# Editing an antibody against the iron-only hydrogenase system regulator

Target, the iron-only hydrogenase system regulator: MQDHIILGIHIINRMKDAVQIQAIFSEFGCHIKTRLGLHDVDANACSPSGIVLLEIYGGIEIAEKMKAKLAAIPGVEVQMMHFAH

Starting antibody Fv: VH: DVQLQESGPSLVKPSQTLSLTCSVTGDSITSRALSWIRKFPGNRLEYMGYVPDKDYTRYNPSLKSRISITRDTSKNQYYLDLNSVTTEDTATYYCANLLYDYWGQGTLVTVSA VL: DIVLTQSPATLSVTPGNSVSLSCRASQSVYAGLHWYQQKSHESPRLLIKAASTLLSGIPSRFSGSGSGTDFTLSINSVETEDFGMYFCQQDLLSPSTFGGGTKLEIK

Modelled complex:
């Protein structure tokens, strides 16, 4: 049974740095098993902020590298869940 | 504590393949992603590539046609092969983890006829 | 590739004085800029990650600032063990690249 690692990525404005965020995802594309997008919605309209969940494989150090790169972008917050087996 | 150590020949002839090994030791290490970096005379550092824990390796595009980074998980060893070397490949070669907070001591490789 | 330009190439300082070392990126790397020290015959030592986060065990006289394209490493009250080479590295955009270094030497 492999470790399960999930990155939770909160992006305050998905439009502002989308090219750079996507470039990071593409660099690690072979390590992303599942990608889910979640939107913040309020009574007025769809929010530009959102949450992306990534299921990572390839080891904890890959997830830590992805976290470090994404967290360097203003308005991007990253949390990791690590279920070790 | 993680310890990294590079090993291999200190002299390689032009047109040959430079082959180095990085050995990883320490508590709680079973498998790791690992990077190779080199430092040229004159203090220029160059990222070469890394091999992830699982899946395929990434290379600096400037080296892509000549470089191979592999691993043997049973030995906790990582390998760098650089093909068709020239004197411009003379450098100190380091292995490091992906976040660059652990480095080997480095090994000087001279490419000379 | 992102070019990192470090200045000055050499900085002479009397121990006890403070210094600032510059790293300029050819395009924005946000806060994805790291600083290393390398003394003679040693491996590079990571001092500061993500522009301003000091690594554990690094003296508090070291600090980093900046974002985007302009970054500074500051050493408040330089000590004799601080002399050596200092490198910046961007690790936001592939391939990771390093600056040419600043040599900090005794005046």
């Amino acid at each position: 049974m492999q470790d399960h690692i999930i990155l939770g990525i909160h992006i305050i404005n998905r439009m502002k740095d989308a090219v750079q965020i996507q470039a990071i995802f593409s660099e690690f594309g072979c390590h992303i098993k599942t990608r889910l997008g979640l939107h913040d919605v309020d009574a007025n309209a769809c929010s530009p902020s959102g949450i992306v969940l990534l299921e990572i494989y390839g080891g904890i150090e890959i997830a830590e590298k992805m976290k470090a790169k994404l967290a360097a972008i203003p308005g991007v917050e990253v949390q990791m869940m690590h279920f070790a087996h | 504590d993680v310890q990294l150590q590079e090993s291999g020949p200190s002299l390689v002839k032009p047109s040959q393949t430079l082959s180095l090994t990085c050995s990883v030791t320490g508590d709680s290490i079973t498998s790791r992603a690992l990077s190779w970096i080199r430092k040229f005379p004159g203090n220029r550092l160059e990222y070469m590539g890394y091999v992830p824990d699982k899946d395929y390796t990434r290379y600096n595009p400037s080296l892509k046609s000549r470089i191979s980074i592999t691993r043997d998980t049973s030995k906790n060893q990582y390998y760098l092969d650089l093909n068709s070397v020239t004197t411009e490949d003379t450098a100190t070669y380091y292995c490091a983890n992906l976040l660059y907070d652990y480095w080997g001591q480095g090994t000087l490789v001279t490419v000379s006829a | 590739d992102i070019v990192l330009t470090q200045s000055p190439a050499t900085l002479s300082v009397t121990p006890g004085n403070s210094v600032s070392l510059s790293c300029r990126a050819s395009q924005s790397v946000y806060a994805g800029l790291h600083w290393y020290q390398q003394k003679s015959h040693e491996s590079p030592r990571l001092l500061i990650k993500a522009a301003s986060t000091l690594l554990s065990g690094i003296p508090s006289r070291f600090s980093g600032s900046g974002s985007g394209t302009d970054f500074t490493l500051s050493i408040n009250s330089v000590e004799t063990e601080d002399f050596g080479m200092y490198f910046c590295q961007q690790d936001l955009l592939s391939p990771s690249t390093f600056g040419g270094g600043t040599k900090l030497e005794i005046k």

All structures and binding changes here are computer predictions, not laboratory measurements.

## Round 1

The edits are A to L at position H:33 and A to S at L:31. (H: and L: mark heavy and light chains, each numbered sequentially; target residues are unprefixed.) The alanines form backbone hydrogen bonds with E61 and A72, respectively.

Predicted affinity rises, and both edits stay. Leucine packs against I62 and serine adds a hydrogen bond to A72's backbone; either could explain the gain.

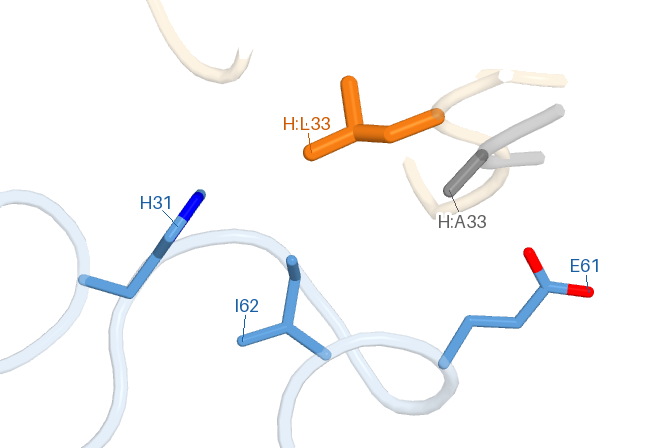
A to L at H:33 near E61 and I62, with old side chain gray, new orange and target blue. These views use one predicted model apiece and draw its polar contacts as dashes; a bond that most other predictions lack is treated as absent in the text.

## Round 2

L to I at H:98 accompanies D to R at L:91. The leucine contacts I62 and K65; the aspartate forms salt bridges with K65 and K69.

The variant is predicted to bind far worse and has no reliable pose. Arginine plausibly repels both lysines.

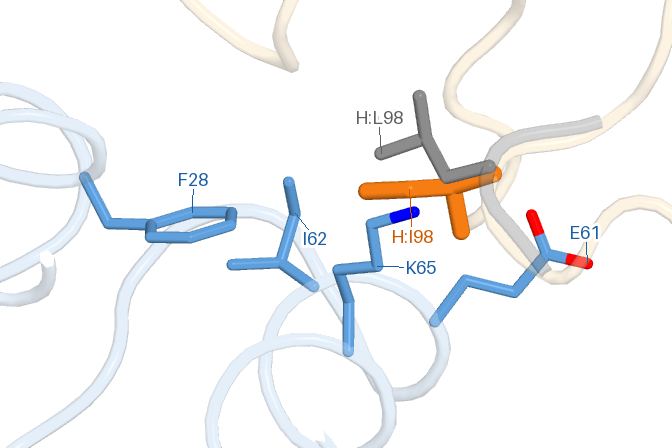
L to I at H:98, overlaid on the earlier pose near I62 and K65.

## Round 3

This round tries Y to F at H:56, L to F at H:98, D to N at L:91 and S to F at L:94. In order, the originals meet C30, I62/K65, K65/K69 and, faintly, E27.

Predicted affinity falls steeply, leaving the placement uncertain. Losing aspartate's charge is one possible cause.

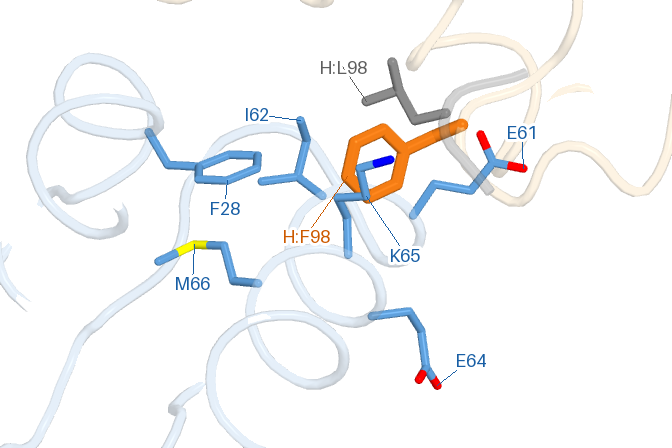
L to F at H:98, overlaid on the earlier pose near I62 and K65.

## Round 4

The edits are P to I at H:52, R to K at H:58, D to E at L:91 and L to M at L:93. The originals contact H31, E27's backbone, K65/K69 and, marginally, Q20.

This is inferior by the score. Despite added packing against I62 and Q20, glutamate bridges only K65, suggesting that length matters alongside charge.

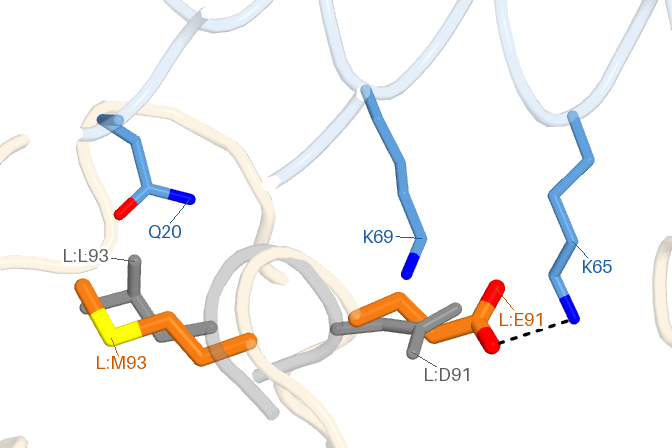
D to E at L:91 and L to M at L:93, with Q20, K65 and K69.

## Round 5

S to M at H:31 joins D to T at L:91. The serine grazes E61; the aspartate pairs with both lysines.

Together they are predicted to weaken binding greatly. No dependable pose emerges, perhaps because neutral threonine cannot form salt bridges.

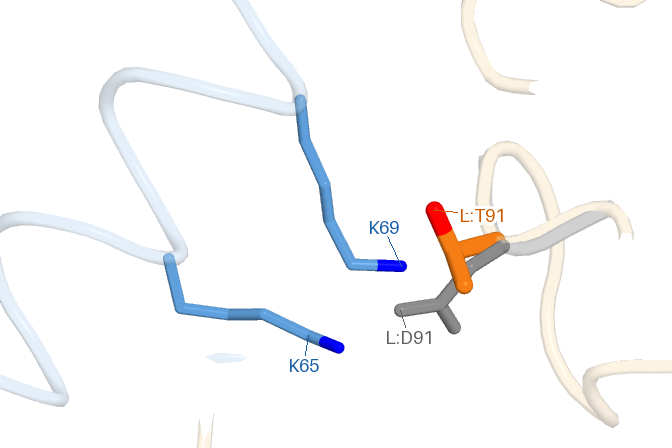
D to T at L:91, overlaid on the earlier pose near K65 and K69.

## Round 6

Next come Y to F at H:50, P to A at H:52 and R to K at H:58. Tyrosine brushes F28 and H31, proline rests against H31, and arginine hydrogen-bonds to E27's backbone.

Predicted affinity falls sharply. Phenylalanine and alanine reach I62, but hydrogen bonds from H:58 to E27 and H:N97 to E61 disappear, which may contribute.

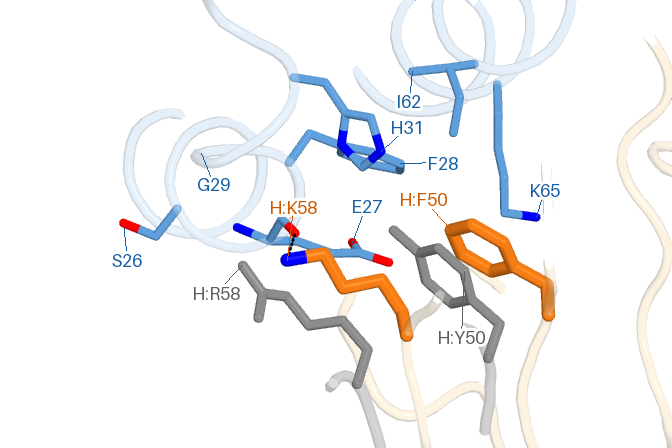
R to K at H:58 and Y to F at H:50, with E27, H31 and I62.

## Round 7

This round combines L to F at H:33, L to I at H:98, L to P at H:99 and L to R at L:93. These leucines touch I62, I62/K65, E64/K65 and, lightly, Q20.

The result is far inferior by the score and cannot be placed reliably. Proline may distort its loop, or phenylalanine may crowd I62.

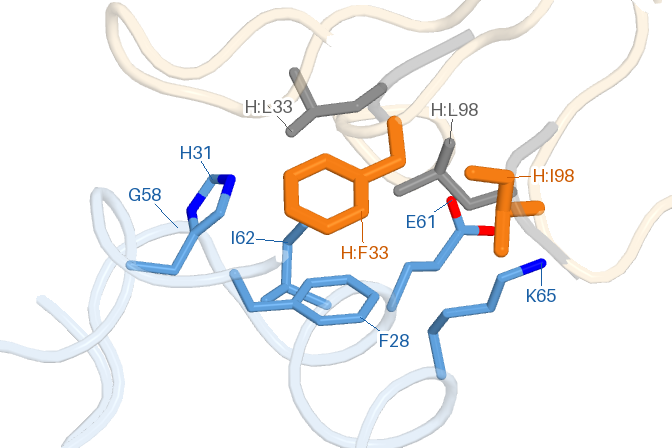
L to F at H:33 and L to I at H:98, overlaid on the earlier pose near I62.

## Round 8

The edits are P to A at H:52, K to R at H:54 and Y to H at H:100. Proline contacts H31, lysine has no steady partner, and tyrosine skims K65.

The variant is predicted to bind better and becomes the best design so far. Alanine meets I62, arginine lies against Y57 and hydrogen-bonds to Q2, and histidine hydrogen-bonds to E61. These gains apparently outweigh contacts lost at H:L98 and H:L99.

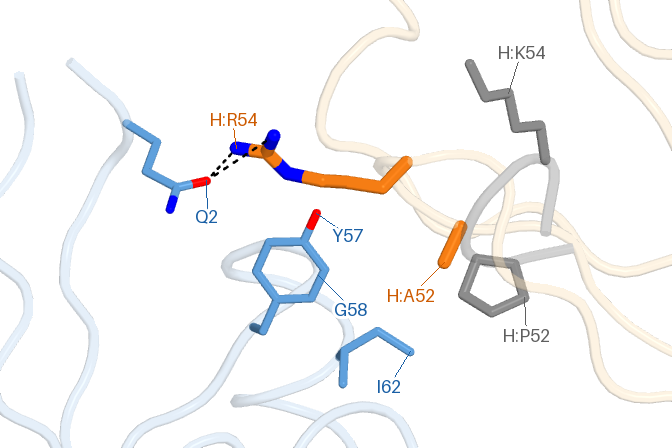
K to R at H:54 and P to A at H:52 near Q2, Y57 and I62, with the old binder overlaid on the new pose.

## Round 9

A to V at H:52, N to K at H:97, L to I at H:99 and L to F at L:93 come together. Alanine touches I62, H:N97 and H:L99 contact E61, and L:L93 grazes several residues, including Q20.

Predicted affinity falls. Lysine gains a salt bridge to E61 and isoleucine packs more widely, so the contacts offer no clear explanation.

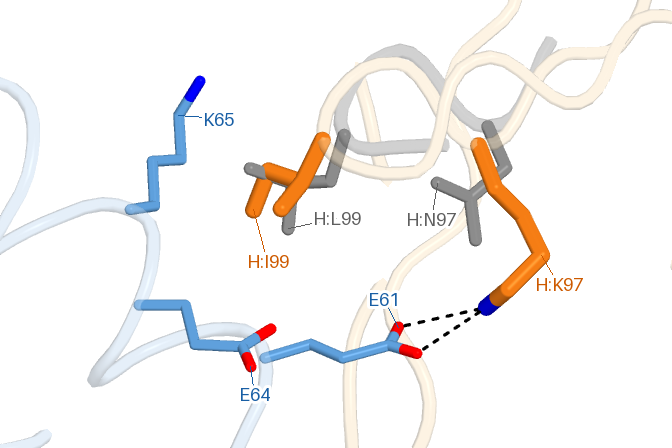
L to I at H:99 and N to K at H:97, with E61, E64 and K65.

## Round 10

This round tries T to R at H:30, S to T at H:31, R to K at H:54 and Y to L at H:56. Threonine lacks a steady partner, serine brushes I60/E61, arginine contacts Q2/Y57, and tyrosine covers C30, H31 and Y57.

The combination is superior by the score and is carried forward. Lysine keeps the Q2 bond, and leucine retains H31 and Y57. New hydrogen bonds link H:Y50 to H31 and the backbones of H:D53 and G58, suggesting a better-seated loop.

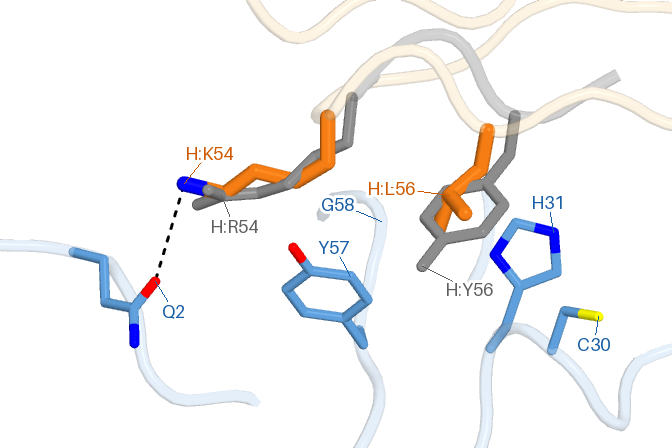
Y to L at H:56 and R to K at H:54, with Q2, H31 and Y57.

## Round 11

The edits are D to Y at H:53, S to A at L:31, L to A at L:55 and S to W at L:94. Aspartate contacts G58/G59, the serines meet A72 and E27, and leucine has no lasting contact.

They are predicted to weaken binding. Packing persists, but lost hydrogen bonds to G58, A72 and Q2, and L:D91's lost bridge to K65, may be responsible.

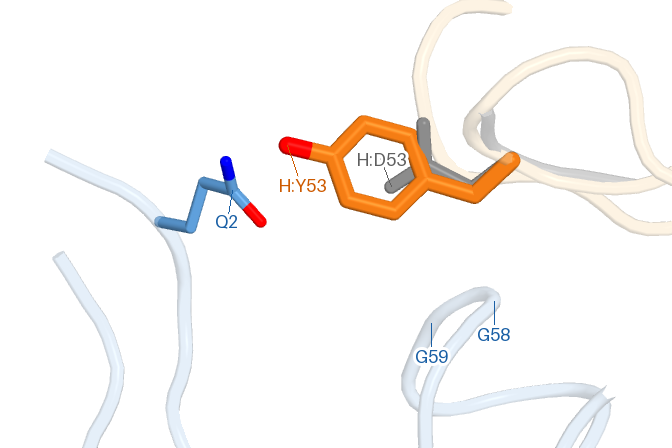
D to Y at H:53, with Q2, G58 and G59.

## Round 12

Next come D to N at H:53, K to F at H:54 and L to Y at H:56. The originals engage G58/G59, Q2/Y57 and H31/Y57.

This is inferior by the score to the best design so far. The rings pack more broadly, but probably cannot repay the lost hydrogen bonds to G58, Q2 and H31.

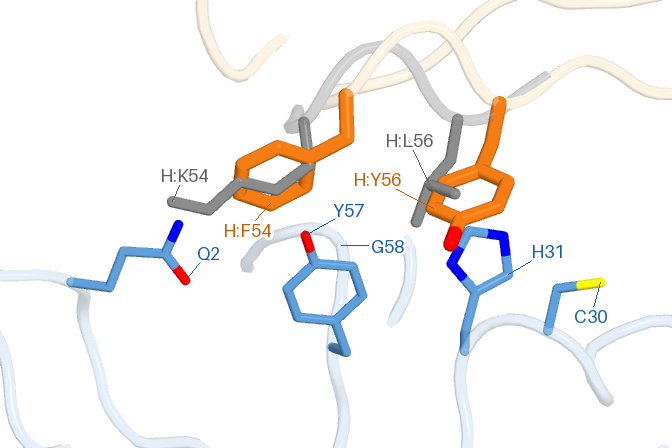
L to Y at H:56 and K to F at H:54, with Q2, H31 and Y57.

## Round 13

This round combines L to W at H:33, Y to I at H:50 and L to R at H:99. Both leucines touch E61, H:L33 also reaches I62/K65, and tyrosine contacts H31/I62.

Predicted affinity falls greatly, with no trustworthy pose. Tryptophan, like phenylalanine earlier, may be too bulky at H:33.

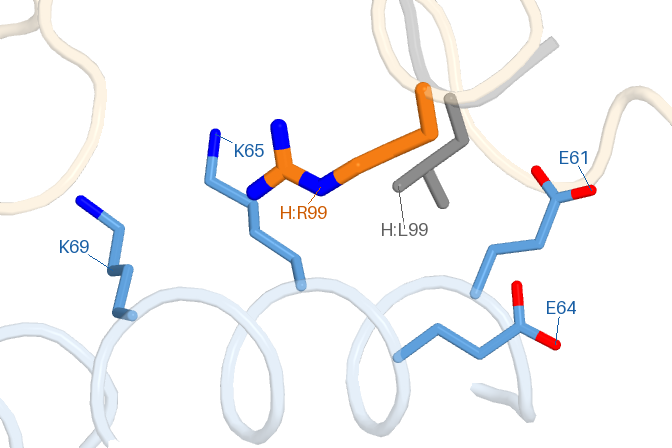
L to R at H:99, overlaid on the earlier pose near E61 and K65.

## Round 14

The edits are R to L at H:32, R to K at H:58, Y to L at L:30 and G to D at L:32. The arginines engage E61 and E27, tyrosine hydrogen-bonds to D17/Q20 while covering I73/P74, and glycine skims A72.

The variant is predicted to bind much worse. New salt bridges to E27 and K69 seemingly cannot replace the E61 bridge and tyrosine's contacts.

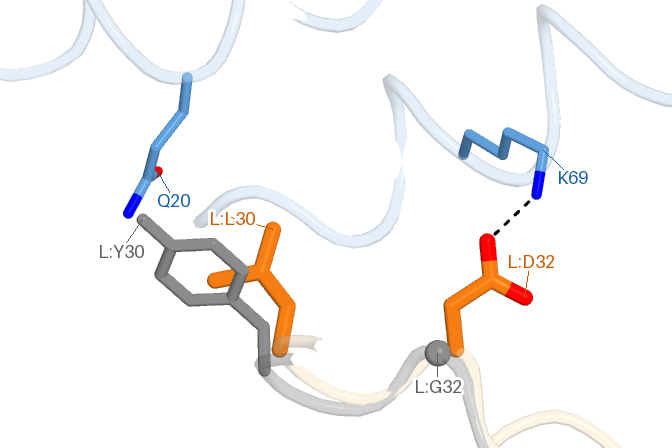
Y to L at L:30 and G to D at L:32 near Q20 and K69, with the old binder overlaid on the new pose.

## Round 15

H to Y at H:100 accompanies S to R at L:94. Histidine hydrogen-bonds to E61; serine touches E27.

By the score, the pair is far inferior. Arginine still touches E27, but tyrosine bonds to K65 and H:R32 loses its salt bridge, suggesting a loosened hold on E61.

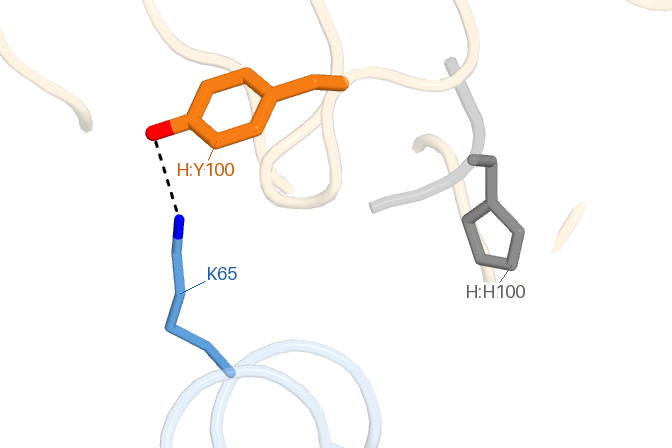
H to Y at H:100 near K65, with the old binder overlaid on the new pose.

## Round 16

R to Y at H:58 joins S to V at L:31. The originals hydrogen-bond to the backbones of E27 and A72.

Predicted affinity is essentially unchanged, and neither edit is kept. Tyrosine loses E27, while valine packs against A72 and preserves the backbone-to-backbone bond. Both original side chains therefore seem replaceable, unless the effects cancel.

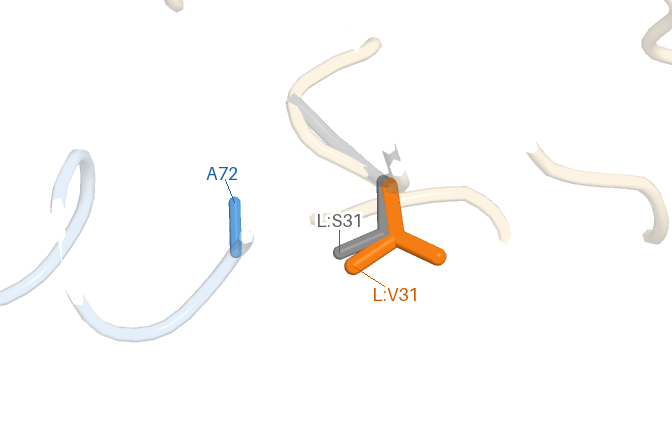
S to V at L:31, beside A72.

## Round 17

This round tries K to N at H:54, Y to L at L:30, L to T at L:92 and S to D at L:94. The originals contact Q2/Y57, D17/Q20/I73/P74, K69 and E27.

These edits are predicted to weaken binding severely. Leucine reaches A72 and I73 without tyrosine's hydrogen bonds, the Q2 bond vanishes, and aspartate sits near the like-charged E27. Each could contribute.

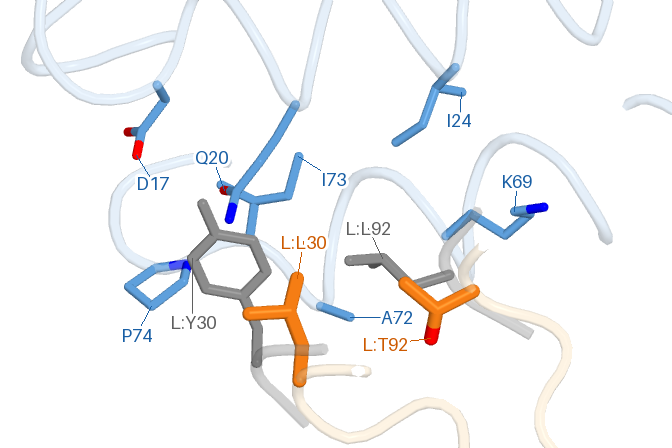
Y to L at L:30 and L to T at L:92, with D17, Q20, K69 and I73.

## Round 18

The edits are R to Y at H:58, H to K at H:100 and D to Q at L:91. The originals engage E27, E61 and K65/K69.

Predicted affinity falls sharply, and the pose is unresolved. Removing the charge facing the lysines is again a plausible cause.

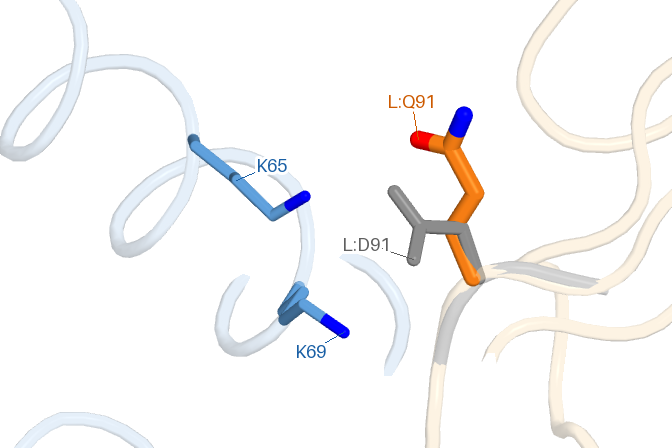
D to Q at L:91, overlaid on the earlier pose near K65 and K69.

## What the target wants

The best design carries the edits of rounds 1, 8 and 10, with H:54 back at lysine, and is predicted to bind far better than the start: VH: DVQLQESGPSLVKPSQTLSLTCSVTGDSIRTRLLSWIRKFPGNRLEYMGYVADKDLTRYNPSLKSRISITRDTSKNQYYLDLNSVTTEDTATYYCANLLHDYWGQGTLVTVSA VL: DIVLTQSPATLSVTPGNSVSLSCRASQSVYSGLHWYQQKSHESPRLLIKAASTLLSGIPSRFSGSGSGTDFTLSINSVETEDFGMYFCQQDLLSPSTFGGGTKLEIK

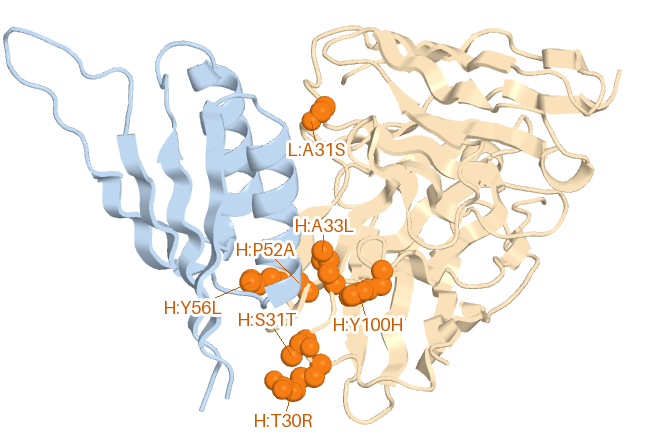
The final complex, with target pale blue, binder pale orange and side chains differing from the start as orange spheres.

The predictions favor complementary charges along one target helix: aspartate at L:91 facing K65 and K69, and arginine at H:32 facing E61, supported by hydrogen bonds from H:N97 and H:H100. Around I62 they favor leucine at H:33, alanine at H:52 and tyrosine at H:50, which also bonds to H31. Tyrosine at L:30 supplies both ring packing and polar bonds, while H:D53, H:K54 and H:L56 fit against G58, Q2 and Y57.

They disfavor replacing L:D91 or L:Y30, placing large rings at H:33, and trading the hydrogen bonds around H:53 for bulk. Because every round combines edits, these preferences for individual positions remain inferences.